# Substitutions in a minibinder for a Lysobacter CBS domain-containing protein

A helical tyrosine marks the binding site on the target, a CBS domain-containing protein from Lysobacter. It lies where hydrophobic side chains meet charged ones. The starting design, a 67-residue minibinder, lays its second helix across this surface and extends a loop over neighboring strands and loops.

Target sequence: MSRSNTVRELIKRAPITTNPTDPLSEAYRLMREHDVSQLPVLDGGHIAGIVDESDILLHVYGDPKRFADPVSIAMVTRLELTPAGASLETLLPIFERGHVAMIAENGKLTGLITRVDLLDWLGSAVA

Starting binder sequence: SPSPRELRLQRRLAELAEQLRRAMAAAGIPPDRPPRVQRDRRQRPPVVVRLERQAIEVLFELWEEMQ

This is the structural model for those sequences.
Amino acid sequence: MSRSNTVRELIKRAPITTNPTDPLSEAYRLMREHDVSQLPVLDGGHIAGIVDESDILLHVYGDPKRFADPVSIAMVTRLELTPAGASLETLLPIFERGHVAMIAENGKLTGLITRVDLLDWLGSAVA
Amino acid sequence: SPSPRELRLQRRLAELAEQLRRAMAAAGIPPDRPPRVQRDRRQRPPVVVRLERQAIEVLFELWEEMQ
Repeated sequence: MSRSNTVRELIKRAPITTNPTDPLSEAYRLMREHDVSQLPVLDGGHIAGIVDESDILLHVYGDPKRFADPVSIAMVTRLELTPAGASLETLLPIFERGHVAMIAENGKLTGLITRVDLLDWLGSAVA
Repeated sequence: SPSPRELRLQRRLAELAEQLRRAMAAAGIPPDRPPRVQRDRRQRPPVVVRLERQAIEVLFELWEEMQ
């Protein structure tokens, strides 16, 4: 039995997400609860951006009252998306940049994939 | 005026900020360059990631104290 060499094969679970109007305090609470450093930001089911711990830190460092600000003020909207049907080799440049891969299928976010996820999948592969 | 807990948290934040500055310098990370989104935390220096998380947590506790 052969395995498909597509990015879809690496997706383990739906990512934890937030929305642009949620306060940064809620986004941080989700990050702590689920032990993730980044949250994709969905607006009406569409990918609107991504926010990470470092973005929150930079925004709130001067004034913790800024935890009440909406995610939209700290999120990044210029995203690199990878189709779920793409070959695994498309991930290599993303990981070389030190980034996680945001996976989209049919216009929807389906996963976040890391270099460790690829290594784990390769270690579990059966020829 | 800040409570005793707020003062302890402010002192802790100042200590973490200095530790983070030193850790970033040791790792060759420019102090005036914000981290880019989509970064994989496992490809970042572990000490920097840990100190950032600790600083965020102190800031979050300060915010909760203000509520």

All complexes described here are computer models, and the binding outcomes are predicted from them rather than measured. Each mutant is made from and compared with the reference, the best design up to that point.

## The end of helix 2 and its neighbors

With P35S, R42I and W63L in place, the binder is predicted to fall far short of the starting design. In the original loop, P35 rests on target L58 and R42 on target V116. W63, near the end of helix 2, covers target S25, P64, K65 and F67. The mutant has no reliably modeled binding position, so its contacts are unknown. Leucine may be too small to replace the indole, although losing the rigid loop proline could also matter.

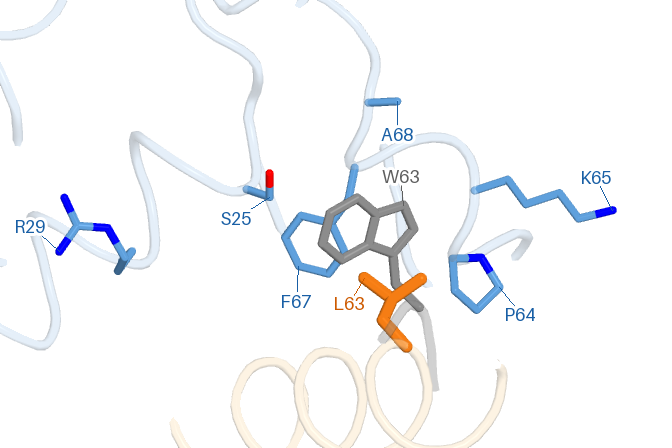
Binder W63L near target S25, P64, K65 and F67, with the old side chain in gray, the new one in orange and target residues in blue. Dashes in these pictures mark polar contacts in a single prediction; a bond that most other predictions lack is treated as absent in the text.

R39S with W63Y amounts to a predicted upgrade in binding. Loop position 39 hydrogen-bonds to target Q38 through its backbone, so serine preserves the interaction. Y63 meets the same target residues as the tryptophan, suggesting that a single aromatic ring is enough. Elsewhere, binder V37 gains a backbone hydrogen bond to target H99, and binder M66 reaches target K65. Neither substitution can be credited alone, and both pass into the reference.

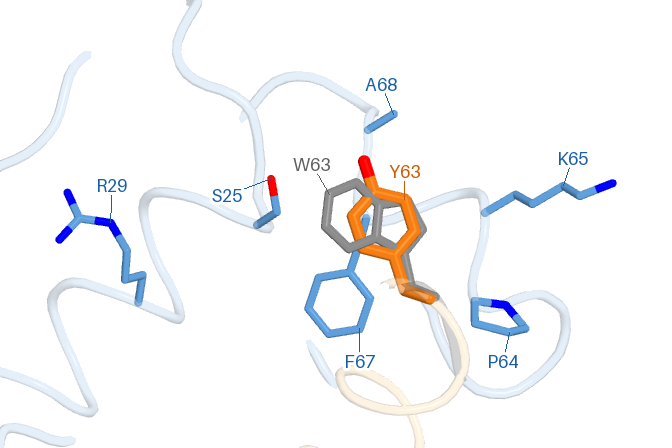
Binder W63Y beside target S25, P64, K65 and F67.

With A17V, R53Y, L62R and Y63Q, the binder is expected to grip the target far less well. In the reference, A17 on helix 1 touches target Y61. On helix 2, R53 forms salt bridges with target D35 and E53, while L62 and Y63 both lie against target P64. The mutant cannot be placed with confidence. Removing the positive charge at 53 and making the contacts around the proline more polar are both plausible costs.

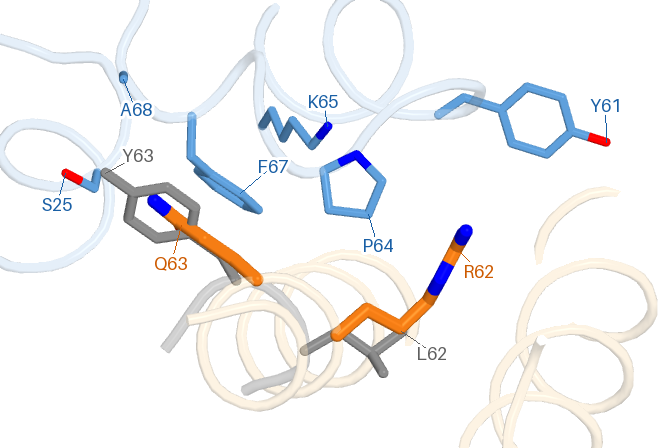
Binder Y63Q and L62R around target Y61, P64, K65 and F67.

## The middle of helix 2 and its flanks

For E57Q, L59I and F60D, the computed verdict is a severely impaired binder. Reference E57 hydrogen-bonds to target Y28 and pairs with target R32, L59 contacts target V60, Y61 and P64, and F60 sits among target S25, Y28, R32 and F67. No dependable complex emerges for the mutant. F60D is the chief chemical suspect because a carboxylate is costly to bury between aromatic rings, but it is not tested alone.

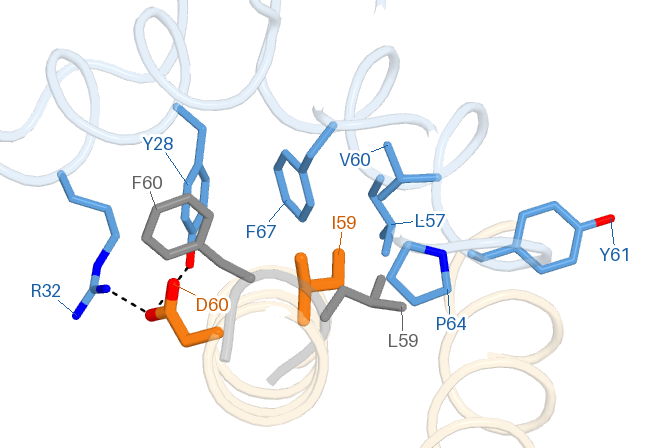
Binder L59I and F60D with target Y28, R32, V60, P64 and F67.

R33I with E57V is roughly neutral for predicted binding. Loop residue R33 only grazes target S54, and isoleucine makes no persistent contact. V57 gives up the hydrogen bond to target Y28 and the salt bridge to target R32, retaining a faint touch on the tyrosine. These polar interactions therefore seem dispensable, perhaps because water competes for them. The reference is unchanged.

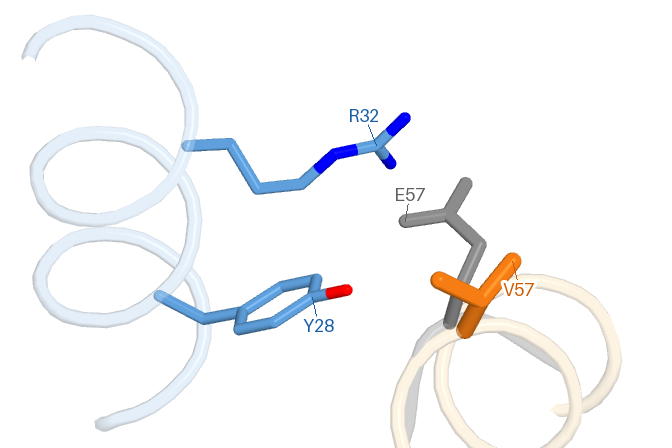
Binder E57V opposite target Y28 and R32.

D40Y, E52W and M66V are predicted to render the binder less potent than the reference. D40 shares a backbone hydrogen bond with target G98, whereas Y40 lies on target V36 instead. W52 still contacts target L57 but lacks the glutamate's hydrogen bond to target S54, and the shorter V66 loses hold of target P64 and K65. The binder shifts, and its L13 and A17 leave target Y61. With losses so widespread, no single cause stands out.

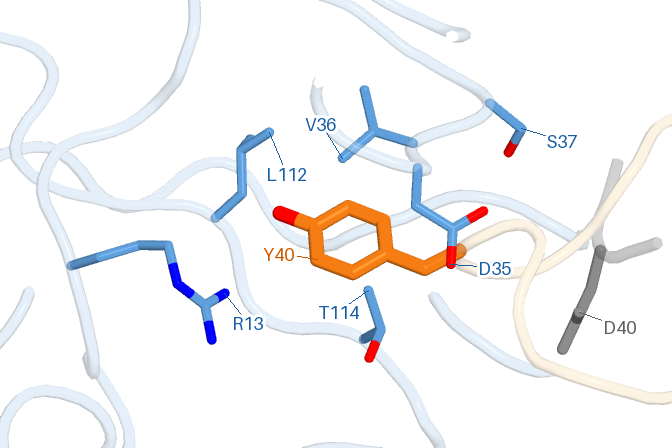
Binder D40Y near target D35, V36 and S37, with the old binder superimposed on the new pose.

With R44L, I56E and F60W in place, the modeled binder underperforms the reference by a wide margin. Before substitution, loop residue R44 hydrogen-bonds to target S54, and I56 nestles against target Y28, E53 and L57. The mutant's placement is too uncertain to interpret. Glutamate at 56 would bring negative charge into a largely nonpolar spot beside target E53, and tryptophan might crowd the space that F60 fills.

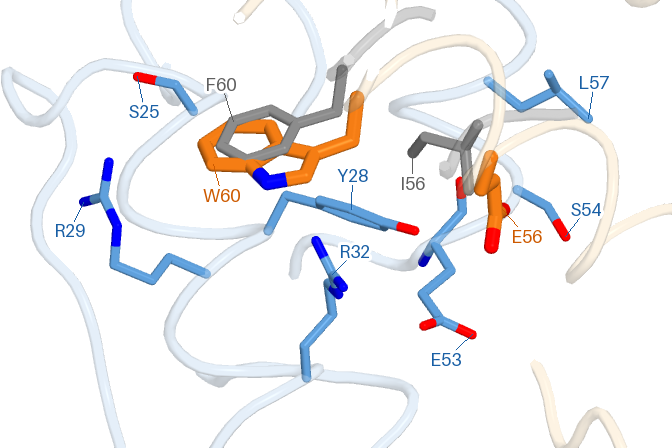
Binder F60W and I56E with target S25, Y28, R32, E53 and L57.

A17K, V37S and I56L together count as an upgrade in predicted binding. L56 keeps the contacts with target Y28, E53 and L57 and also reaches target I56 and F67. Leucine branches farther from the backbone than isoleucine, which may suit this recess. K17 stays against target Y61 and adds a hydrogen bond to its backbone. In exchange, S37 loses the valine's hold on target H99, binder L13 leaves target Y61, and binder Q38 releases target E80 and V100. All three substitutions are carried forward.

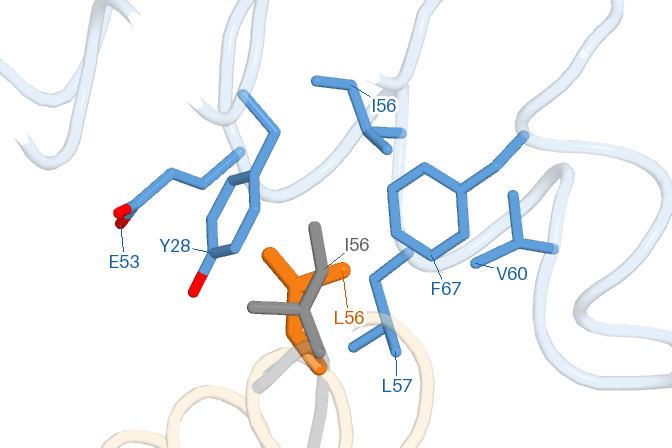
Binder I56L among target Y28, E53, I56, L57 and F67.

With E52N, Q57 in place of glutamate (E57Q), L59I and F60Y, the binder is computed to grip the target better. N52 maintains contact with target L57. Q57 keeps the hydrogen bond to target Y28 and rests against target R32 without a salt bridge. I59 adds target F67 to its contacts with target V60 and P64, while Y60 stays on target S25, Y28 and F67 but no longer touches R32. All four enter the reference. Since E57Q and L59I also accompany F60D above, aspartate becomes a likelier cause of that earlier loss, although the backgrounds differ.

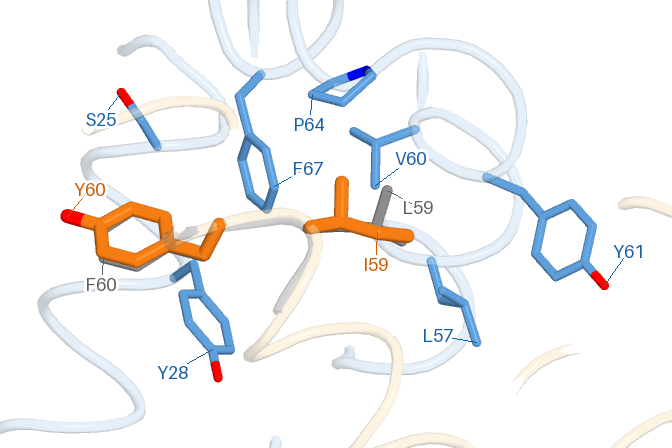
Binder F60Y and L59I against target S25, Y28, V60, P64 and F67.

Q57E with I59F yields a predicted verdict of impaired binding. E57 restores the salt bridge to target R32, and F59 touches target L57 and Y61 as well as everything isoleucine reaches. These added contacts do not explain the decline. The rigid ring may fit less comfortably than a compact aliphatic side chain.

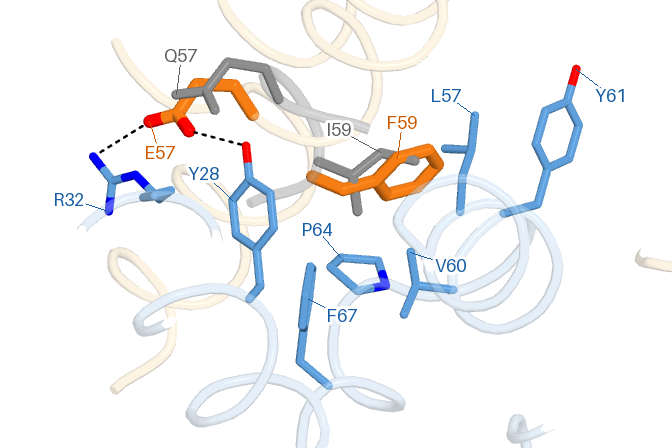
Binder I59F and Q57E with target Y28, R32, V60, Y61 and F67.

## The loop and the hydrophobic face of helix 2

R36Q with L62N greatly hinders predicted binding. Loop position 36 skims target V76 and R78 with either side chain, and N62 contacts target P64 as leucine does. Binder R41 loses its backbone hydrogen bond to target H99, while binder Q38 acquires one. Such modest changes leave the size of the effect unexplained. Asparagine's polarity and low helix propensity may contribute.

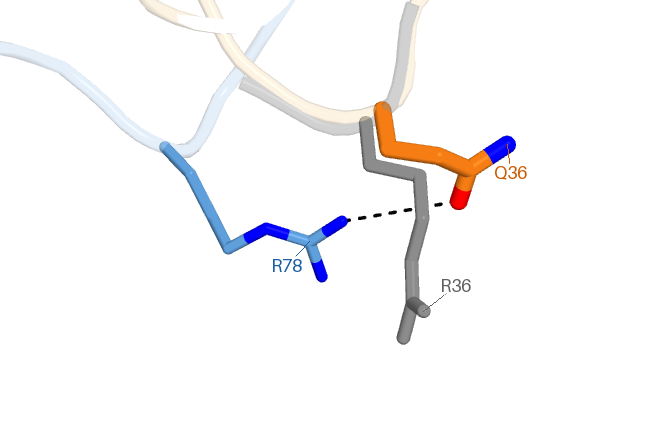
Binder R36Q beside target R78.

L56Y, Q57K and I59L are expected to make the binder much less potent. Y56 loses the leucine's contact with target L57, and L59 no longer reaches target F67. K57 forfeits the hydrogen bond to target Y28 and puts a positive charge at a position near target R32. Binder Y63 also slips off target A68. New hydrogen bonds in the loop apparently fail to offset a poorer fit along the helix.

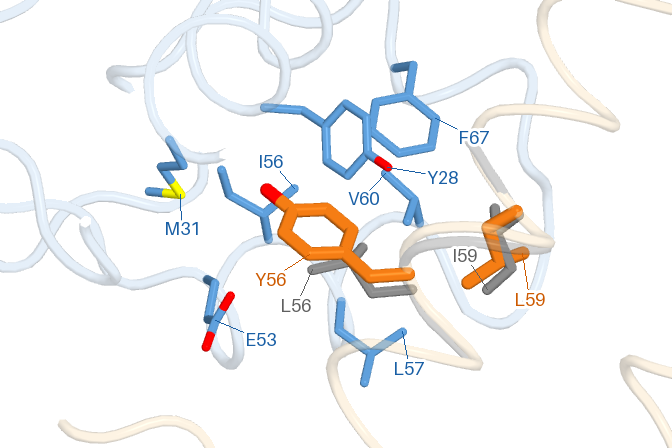
Binder L56Y and I59L among target Y28, I56, L57, V60 and F67.

With N52H and L56Q in place, predicted binding falls below that of the reference. H52 still touches target L57. Q56 hydrogen-bonds to the backbone of target E53 but loses target I56 and F67, suggesting that a polar bond is a poor exchange for nonpolar packing here. The binder also moves, separating its S37 and Q38 from target R78 and breaking the salt bridge between its R41 and target D55.

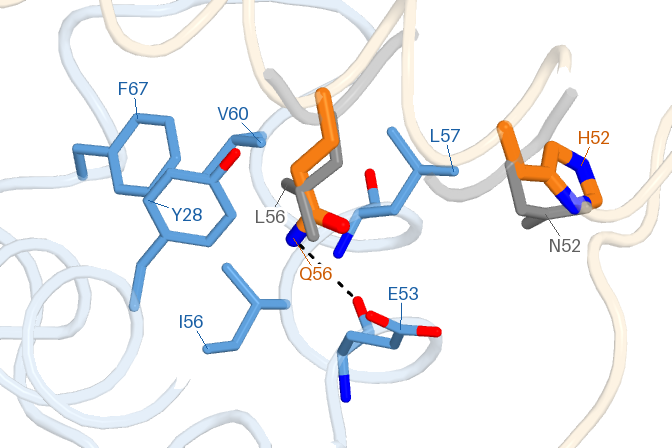
Binder L56Q and N52H with target Y28, E53, I56, L57 and F67.

S37Q, Q38Y and L56H represent a large downgrade in modeled binding. Both loop residues leave target R78 as the binder repositions: Q37 moves to target H99, and Y38 lies across target Q38, I50, V100 and M102. H56 bonds to the backbone of target E53 but, like glutamine, misses target F67. Binder S39 and D40 gain backbone hydrogen bonds, while R41 loses its links to target D52, D55 and H99. The loop rearrangement, the polar ring at 56, or both could be responsible.

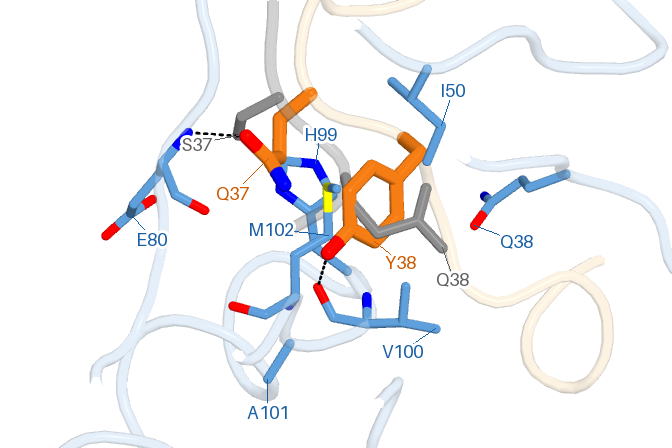
Binder Q38Y and S37Q near target Q38, I50, H99, V100 and M102, with the old binder overlaid on the new pose.

With R36A, Q38R, R41L and Y60R, the binder's predicted grip is far weaker. A36 makes only a glancing contact, as the arginine does. R38 exchanges backbone pairing with target R78 for contacts with target D52, G98 and H99. L41 cannot form salt bridges with target D52 and D55 and settles on target S54. On the helix, R60 retains target Y28 and F67 but loses target S25, and the displaced binder lifts M66 off target P64. Losing both the charge pairing and an aromatic ring is a reasonable explanation.

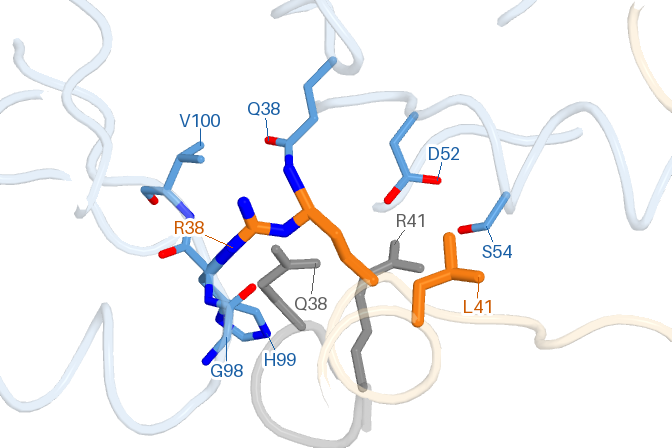
Binder Q38R and R41L near target D52, S54, G98 and H99, with the old binder aligned to the new pose.

For Q43E and Y63H, the predicted verdict is a roughly equivalent binder. E43 loses the glutamine's hydrogen bonds to the backbone of target E96 and R97 and only brushes that region. H63 gives up target S25 and K65, but stays on target P64, F67 and A68 and hydrogen-bonds to the proline's backbone. A smaller ring thus seems tolerable here. Neither substitution is retained.

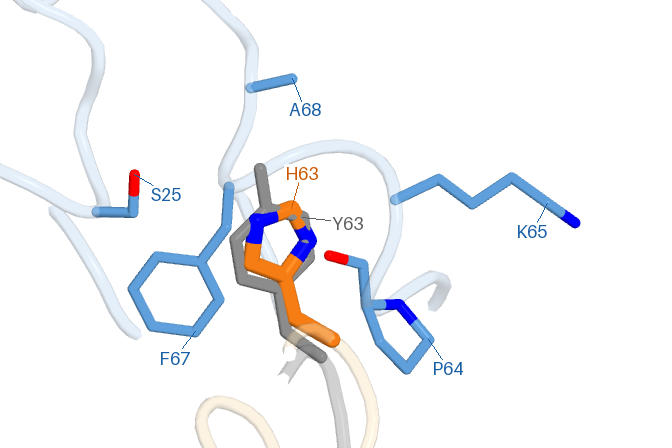
Binder Y63H beside target P64, F67 and A68.

## The whole interface

The best design carries A17K, V37S, R39S, E52N, I56L, E57Q, L59I, F60Y and W63Y. It is predicted to bind far better than the starting design, and its interface is modeled with confidence.

Final binder sequence: SPSPRELRLQRRLAELKEQLRRAMAAAGIPPDRPPRSQSDRRQRPPVVVRLNRQALQVIYELYEEMQ

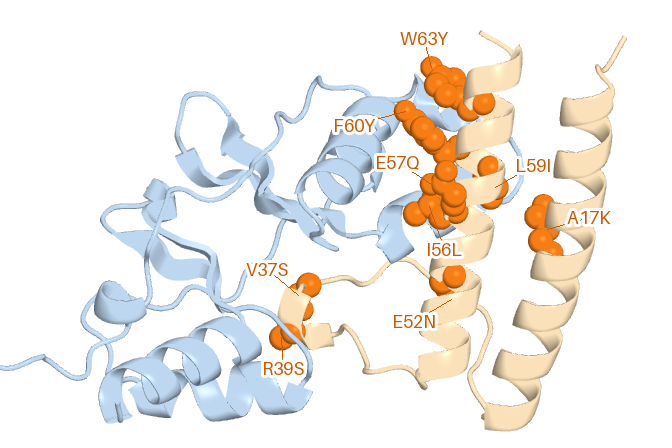
The final complex, with the target in pale blue, the binder in pale orange and side chains that differ from the start as orange spheres.

The predictions favor a helix that presents closely fitting aliphatic and aromatic side chains to the target surface formed by Y28, I56, L57, V60, P64 and F67. Because every mutant combines substitutions, preferences at single positions remain inferences. Leucine appears to suit binder position 56, isoleucine 59 and tyrosine 60. Position 63 seems to need an aromatic ring, with tyrosine and histidine both serviceable, and leucine is best retained at 62. Position 57 accepts a neutral residue and needs no salt bridge.

Outside this helix, the favored design places K17 against target Y61, pairs the backbone of binder Q38 with target R78, and offers R41 to the acidic target residues D52 and D55. The predictions argue against polar, charged or aromatic residues at 56, a bulky ring at 59, charge or tryptophan at 60, polar residues at 62, and changes that pull R41 away from its acidic partners.